# Side-chain recognition between a nanobody and a VOC domain-containing protein

The target is a VOC domain-containing protein from the Terrabacteria group: MTVPALNSVAWFEFGTDQPEKVKEFYGELFDWRYVLNTNTPGVTYHSVMTPGAQQPTGGVWESEGKFPNYAIFHVLVQDVAATVKRAGELGAKVLMEPASDSAGFTFARLQDTAGNHFGVFSVPAP

The starting nanobody, numbered sequentially along its chain, is: QLQLVESGGGLVQAGGSLRLSCTASGFAYYMGWFRQGPGKEREFVASIDSNSGRGYYADSVKGRFTISRDNAKNTLYLQMNSLKSEDTAVYYCATLTPGFFAVGQAKPYGYWGKGTRVTVSS

The two are predicted to dock like this:
């Protein structure tokens, strides 16, 4: 498995109630392509293939009007819980506590000291 | 682990009102209300932007239900007015899982309360 460097921006994400408009806009502007990410009932998520990439680099989540629209980055870290604790010491707010999926990815969402939202995640242990 | 406890459910006649409460054991930014009627799937009712206080609602409850939050008490509220028999359900407070975090989850939501029953009689 190939992973980006730790502490790098490794994923970007849109959350939107208008995913078709978002996909159309960035597809026309930058030639981005999309692959539907399925197998979770009630969740619509497209992975983003940017030109030249051999794997997805981001995603578009259909919020169904349940959340404000957003565009955020996610930083790959070694230990999400430790990163969340350190971020709090630096003055960040925790918007979503660390949670893991069935594949062993762990993720959280934070608000920096200027009010911007961003994410952190870790990949499964080898 | 976050604990969520709902209260305020009960029996009410159509046209009446109820106010549900959900007390959380700690802060969670993404929270909302869901419900499950007899023989139906669990469905979204409302969510709140904890910074602005803006509510987001399912079409079936817009104009009748109001979500609000008291961050100091870690308490989420649902004011339900003009109740209809179709509103009969177990109402759940939950944290929400936005974005990629929902992919691959058994359910696209985080922590859930045990629910509080609302019965609307005609």
């Amino acid at each position: 498995m190939t992973v980006p460097a730790l502490n790098s921006v490794a994923w970007f994400e849109f959350g939107t109630d208008q995913p078709e408009k978002v996909k159309e806009f960035y597809g026309e502007l930058f030639d981005w392509r999309y692959v539907l990410n399925t197998n979770t009932p009630g969740v619509t998520y497209h992975s983003v293939m940017t030109p030249g990439a051999q794997q997805p680099t981001g995603g578009v989540w259909e919020s169904e009007g349940k959340f404000p629209n957003y565009a955020i980055f996610h930083v790959l870290v070694q230990d999400v819980a430790a990163t969340v604790k350190r971020a709090g010491e630096l003055g960040a707010k925790v918007l979503m506590e660390p949670a893991s999926d069935s594949a062993g990815f762990t993720f959280a969402r934070l608000q920096d000291t200027a009010g911007n939202h961003f994410g952190v995640f870790s990949v499964p242990a080898p | 682990q976050l604990q969520l406890v709902e209260s305020g459910g009960g029996l009410v006649q159509a046209g009446g009102s109820l106010r549900l409460s959900c007390t959380a054991s700690g802060f969670a930014y993404y929270m909302g209300w869901f419900r499950q009627g007899p023989g139906k799937e669990r469905e979204f009712v409302a969510s709140i932007d904890s910074n602005s206080g803006r509510g987001y609602y399912a079409d079936s409850v817009k104009g009748r239900f109001t979500i609000s939050r008291d961050n100091a008490k870690n308490t989420l509220y649902l004011q339900m007015n003009s109740l209809k028999s179709e509103d009969t359900a177990v109402y759940y407070c939950a944290t929400l899982t936005p974005g990629f975090f929902a992919v691959g989850q058994a359910k696209p939501y985080g922590y859930w309360g045990k629910g509080t029953r609302v019965t609307v009689s005609s």

None of these binders has been made or assayed; all structures and binding effects are predictions.

## The surface around target Phe67 and Leu95

The first candidate changes binder Tyr29 to Phe and Tyr56 to Pro. Tyr29 rests against target Leu95 and His117, and Tyr56 against target Phe67 and Pro68. The pair scores below the starting design, which remains the parent sequence. No reliable binding arrangement emerges. Proline removes an aromatic ring and constrains the backbone, making it a plausible cause, but the edits cannot be separated.

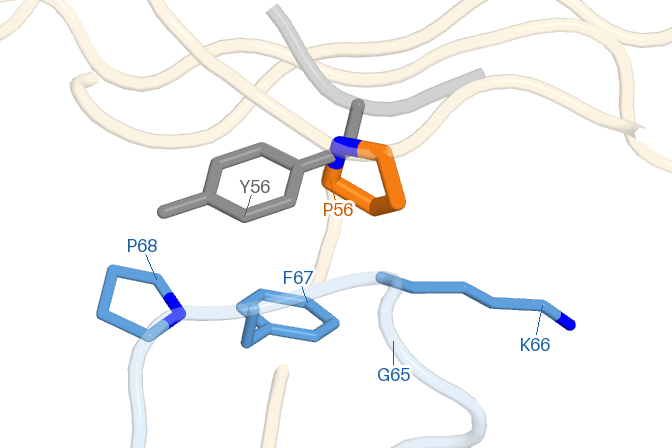
Binder Tyr56 to Pro is overlaid on the earlier pose near target Lys66, Phe67 and Pro68, with the old side chain gray, the new one orange and target residues blue. The close-ups each come from a single predicted structure, whose polar contacts are dashed; the text counts only contacts that most of the models share.

Next, binder Tyr30 to Phe accompanies Gly104 to Met. The tyrosine contacts target Phe67, Leu95, Met96 and Arg109, while the glycine backbone hydrogen-bonds to target Thr40 and Ser102. The calculation favors this candidate, and it becomes the parent sequence. Phe30 keeps the hydrophobic partners but loses Arg109, and Met104 now lies against target Ala99, Ser100, Asp101 and Phe107. Binder Pro98 also reaches target Met96, and binder Tyr109 hydrogen-bonds to target Lys66. The added packing may outweigh the lost backbone bonds, though neither edit can take sole credit.

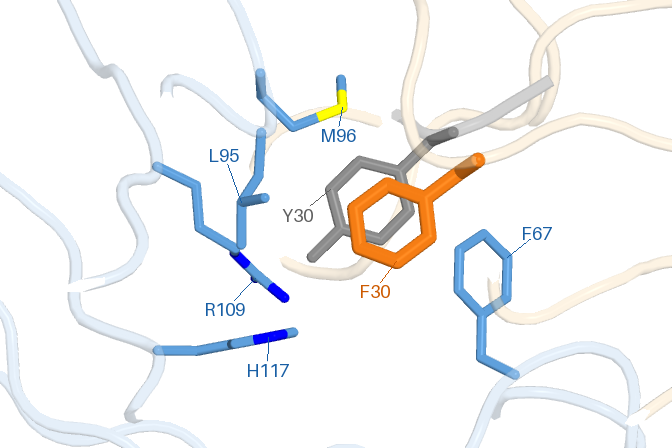
Binder Tyr30 to Phe is shown among target Phe67, Leu95, Met96 and Arg109.

## The binder's long loop and the edges of the site

Binder Gly99 to Ile is combined with Ala106 to His. Gly99 only grazes target Glu13, Tyr45, Trp61, Tyr70 and Arg109, and Ala106 just reaches target Thr40. These edits are expected to hurt badly and are dropped. The model cannot place the binder with confidence, perhaps because one or both larger side chains disturb the loop's fit.

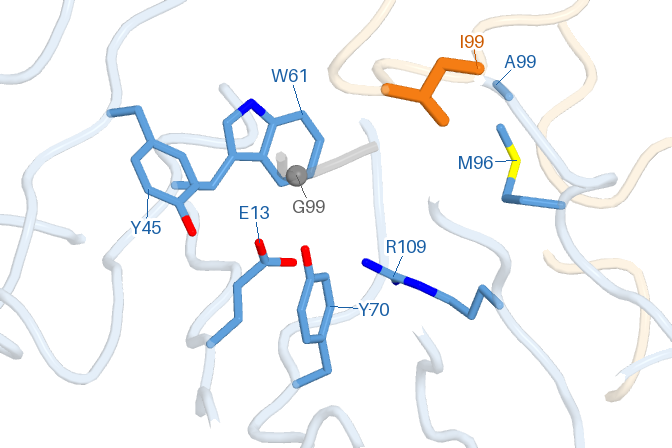
Binder Gly99 to Ile is overlaid on the earlier pose near target Glu13, Tyr45, Trp61 and Tyr70.

Another candidate changes binder Ala28 to Thr and Ala106 to Gly. Ala28 has no consistent target partner, and Ala106 brushes target Thr40. It scores below the parent sequence and is set aside. Thr28 likewise finds no steady partner and Gly106 still brushes Thr40, so the contacts do not explain the decline.

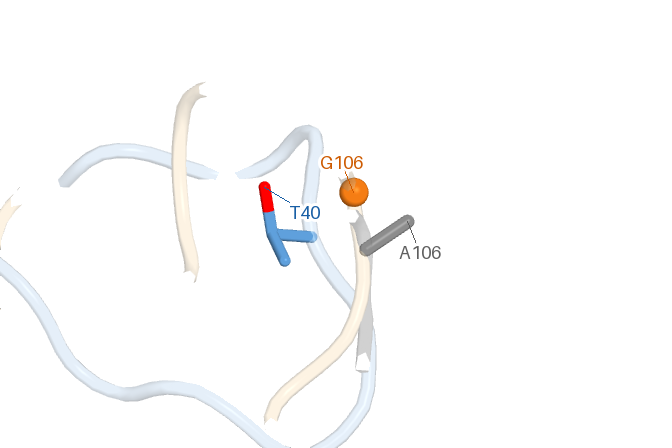
Binder Ala106 to Gly, one edit of the pair, is shown beside target Thr40.

Binder Ala106 to Gly is then made alone, at the same glancing contact with target Thr40. It scores about level with the parent sequence and is not kept. The faint contact persists, so the alanine methyl seems dispensable. The preceding decline probably comes from Thr28 or from the combination.

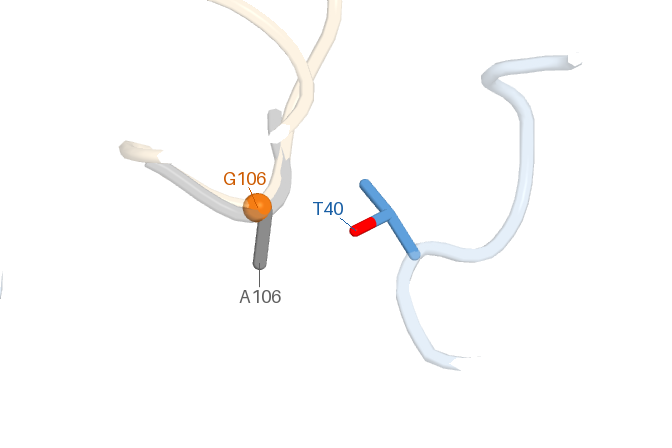
The single binder edit Ala106 to Gly is shown beside target Thr40.

Binder Lys107 to Phe replaces a residue that only skims target Val43. The calculation strongly disfavors it, and lysine stays. No dependable complex is predicted. A flexible, charged side chain may suit this position better than an aromatic ring, for reasons beyond direct contact.

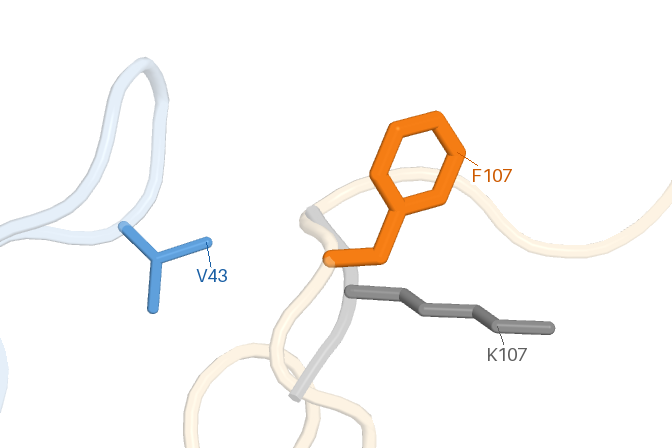
Binder Lys107 to Phe is shown near target Val43.

Binder Asn51 to His comes with Val103 to Ile. Asn51 lightly touches target Gln111, and Val103 leans on target Tyr45. The candidate scores far below the parent sequence and is discarded. Its placement is uncertain, and although extra bulk at either site could be responsible, neither edit is isolated.

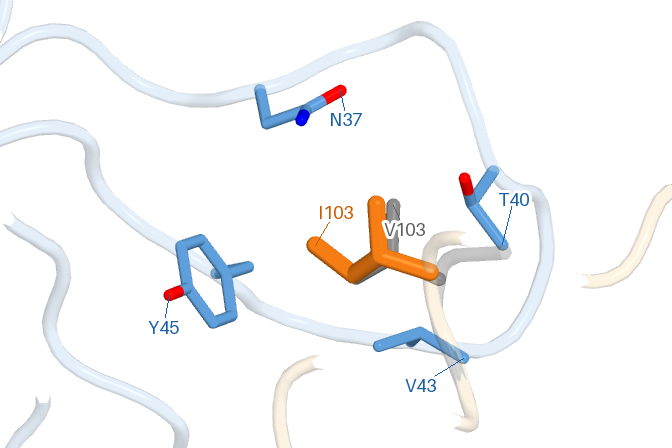
Binder Val103 to Ile is shown with target Asn37, Thr40, Val43 and Tyr45.

The next edits are binder Thr97 to Leu and Tyr109 to Phe. Thr97 makes marginal contact with target Trp61, Phe67 and Met96, while Tyr109 hydrogen-bonds to target Lys66. Together they are expected to hurt, and neither is retained. The bound geometry is unresolved. Both edits remove a hydroxyl, and losing the bond to Lys66 is one possible cost.

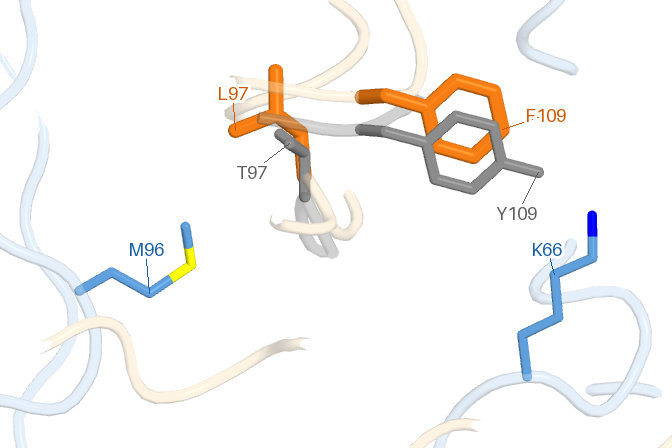
Binder Thr97 to Leu and Tyr109 to Phe are shown with target Lys66 and Met96.

Binder Gly99 to Leu is paired with Met104 to His. Gly99 sits loosely by a target patch that includes Tyr45 and Trp61, and Met104 covers target Ala99 through Asp101 and Phe107. This candidate is heavily disfavored by the calculation, so the parent sequence stands. No trustworthy pose results. Branched leucine may fit poorly, or the polar histidine ring may fail to reproduce methionine's pliable packing.

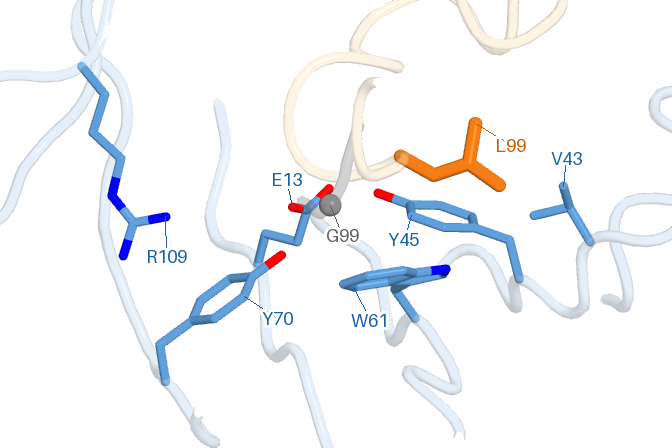
Binder Gly99 to Leu is shown among target Glu13, Val43, Tyr45 and Trp61.

## Target Gln111 and the Phe67–Pro68 loop

Binder Asn51 to Glu alters the residue that lightly touches target Gln111. The edit is expected to help and enters the parent sequence. Glu51 hydrogen-bonds to target Gln111 and His117, and binder Tyr56 gains contact with target Gly65 and Lys66. Glutamate is one carbon longer than asparagine, and its carboxylate probably reaches donors that the shorter amide cannot.

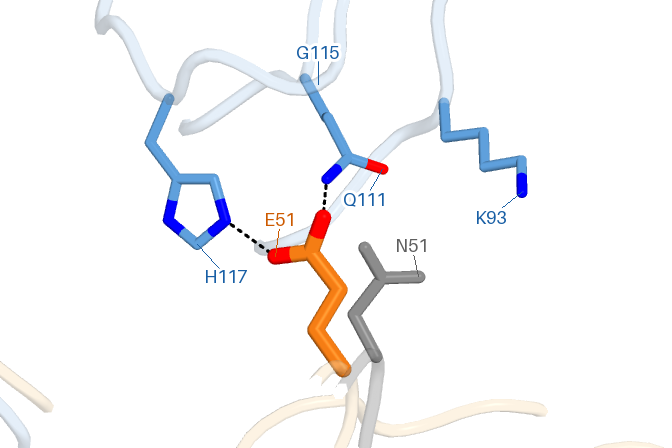
Binder Asn51 to Glu is shown with target Lys93, Gln111 and His117.

The following candidate changes binder Phe30 to Asn and Ala102 to Gly. Phe30 nestles against target Phe67, Leu95 and Met96, and Ala102 against target Val43. It scores far below the parent sequence and is not carried forward. The prediction offers no secure placement. Both edits strip nonpolar surface from hydrophobic contacts, which likely contributes.

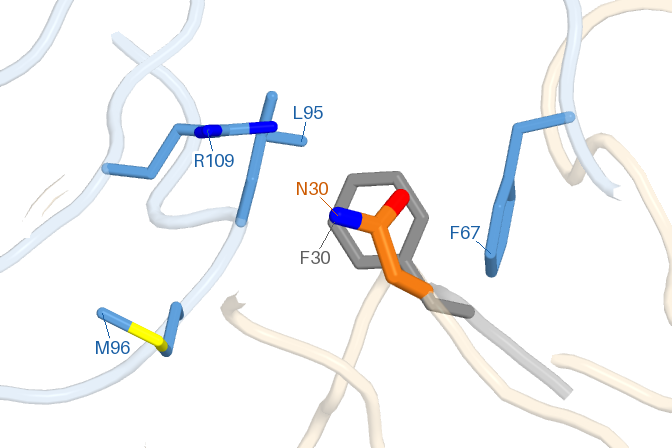
Binder Phe30 to Asn is shown among target Phe67, Leu95, Met96 and Arg109.

Binder Asp49 to Gly is joined by Pro98 to Thr. Asp49 abuts target Pro68, and Pro98 fits against target Trp61, Phe67 and Met96. The calculation strongly disfavors the pair, leaving the parent sequence unchanged. With no reliable complex to inspect, lost packing and a looser backbone are plausible explanations for either edit.

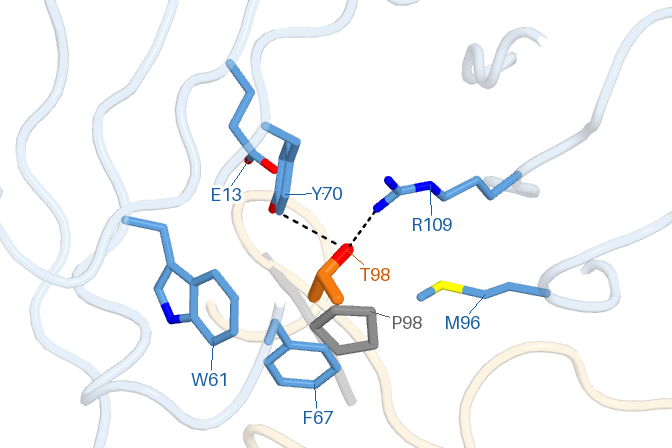
Binder Pro98 to Thr is shown with target Trp61, Phe67, Tyr70 and Met96.

## The target's aromatic strands and flanking loops

Binder Gly99 to Met is made together with Phe101 to Tyr. Gly99 grazes target Glu13, Tyr45, Trp61 and Tyr70, while Phe101 contacts target Met96, Phe107, Ala108 and Arg109. The candidate scores far above the parent sequence and replaces it.

The binder shifts on the target. Met99 settles against target Val43, Tyr45 and Trp61, and Tyr101 hydrogen-bonds to target Asp101 while lying against target Phe105 and Phe107. Binder Gln1 gains target Ala99 and the Ser100 backbone, and binder Phe27 meets target Leu95. In exchange, binder Phe30 leaves target Leu95 and Met96, and binder Tyr56 leaves target Gly65. Unbranched methionine may fit where isoleucine and leucine do not, but each comes with a different second edit, so the gain belongs to the pair.

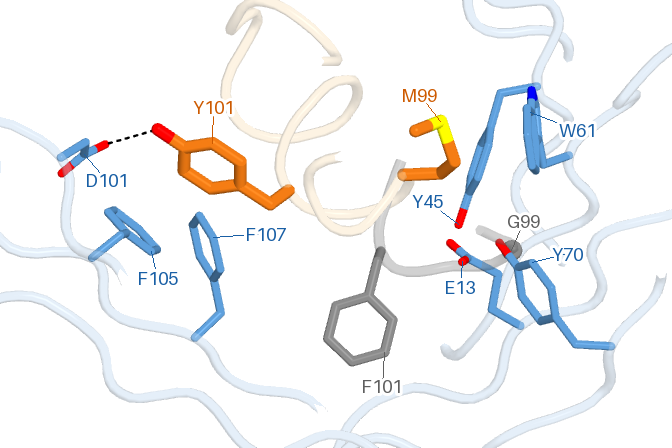
Binder Gly99 to Met and Phe101 to Tyr are shown near target Tyr45, Trp61, Asp101, Phe105 and Phe107, with the old binder overlaid on the new pose.

Binder Lys107 to Gln changes a residue whose backbone now hydrogen-bonds to target Thr40. It is expected to hurt greatly, and lysine is retained. The pose moves again, leaving Gln107 only brushing target Asn39 and Thr40. Binder Met104 and Pro108 gain target Phe105 and Thr40, respectively, but binder Gln1 loses its hold on target Ala99 and Ser100, and binder Phe30 loses target Tyr70. Since phenylalanine also fares poorly here, lysine's charge or flexibility may support the loop indirectly.

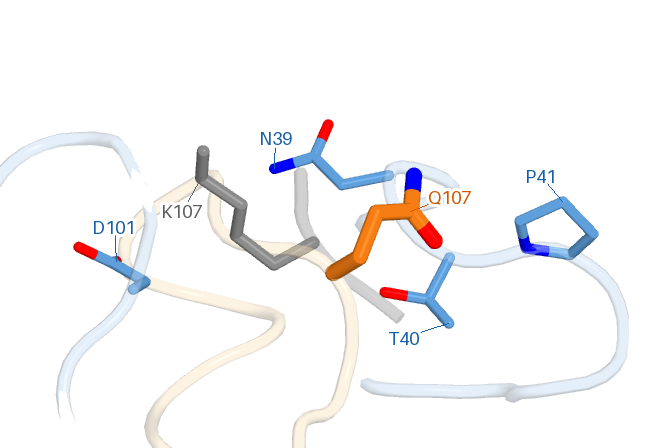
Binder Lys107 to Gln is shown with target Asn39, Thr40, Pro41 and Asp101.

Binder Ser47 to Met is combined with Tyr111 to Arg. Ser47 hydrogen-bonds to the backbone of target Lys66 and touches target Phe67, while Tyr111 rests on target Met96, Ala99 and Phe107. The pair is strongly disfavored by the calculation and is dropped. No convincing pose is found. Methionine lacks serine's hydroxyl and arginine brings charge to a nonpolar patch, so either could be costly.

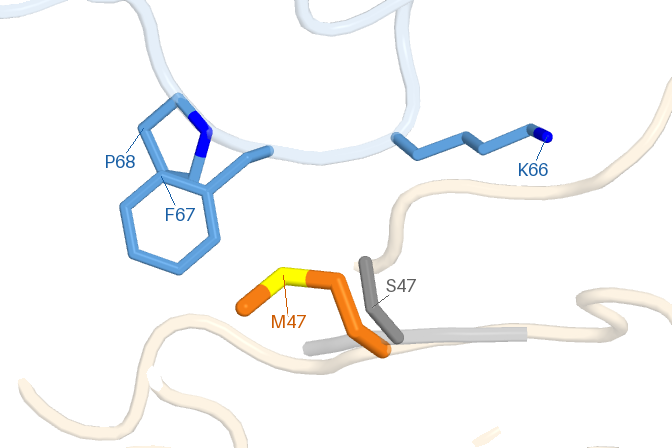
Binder Ser47 to Met is shown beside target Lys66, Phe67 and Pro68.

## The assembled interface

The best design carries Tyr30 to Phe, Asn51 to Glu, Gly99 to Met, Phe101 to Tyr and Gly104 to Met. It scores far above the starting nanobody, and its interface is predicted with confidence.

Its sequence is: QLQLVESGGGLVQAGGSLRLSCTASGFAYFMGWFRQGPGKEREFVASIDSESGRGYYADSVKGRFTISRDNAKNTLYLQMNSLKSEDTAVYYCATLTPMFYAVMQAKPYGYWGKGTRVTVSS

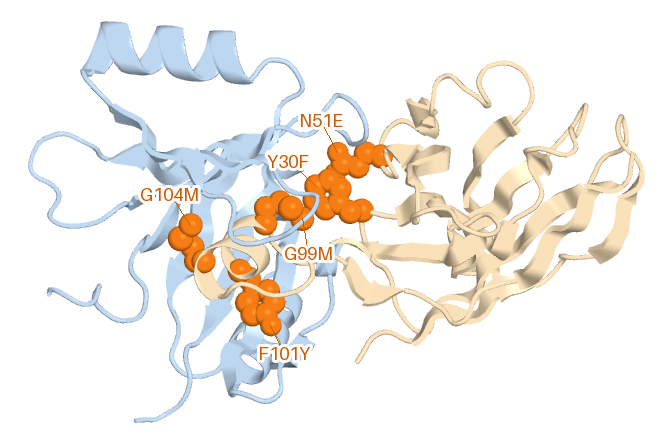
The whole complex shows the target in pale blue and the binder in pale orange, with side chains that differ from the start as orange spheres.

The predictions favor a long binder loop that presents pliable nonpolar and aromatic side chains to the target's strands. Met99 meets target Val43, Tyr45 and Trp61, Phe100 and Met104 meet target Trp11 in the final pose, and Pro98 and Tyr111 cover target Met96 and Phe107. Nearby, the rings of binder Phe30 and Tyr56 contact target Phe67 and Pro68.

Polar groups are favored where they reach a partner: binder Glu51 with target Gln111 and His117, binder Tyr101 with target Asp101, and binder Ser47 with the target Lys66 backbone.

The clearest edits to avoid are binder Lys107 to Phe or Gln, each strongly disfavored alone. With less certainty, the paired edits argue against branched side chains at binder position 99, proline at 56, and polar or charged replacements at 30, 98, 104 and 111.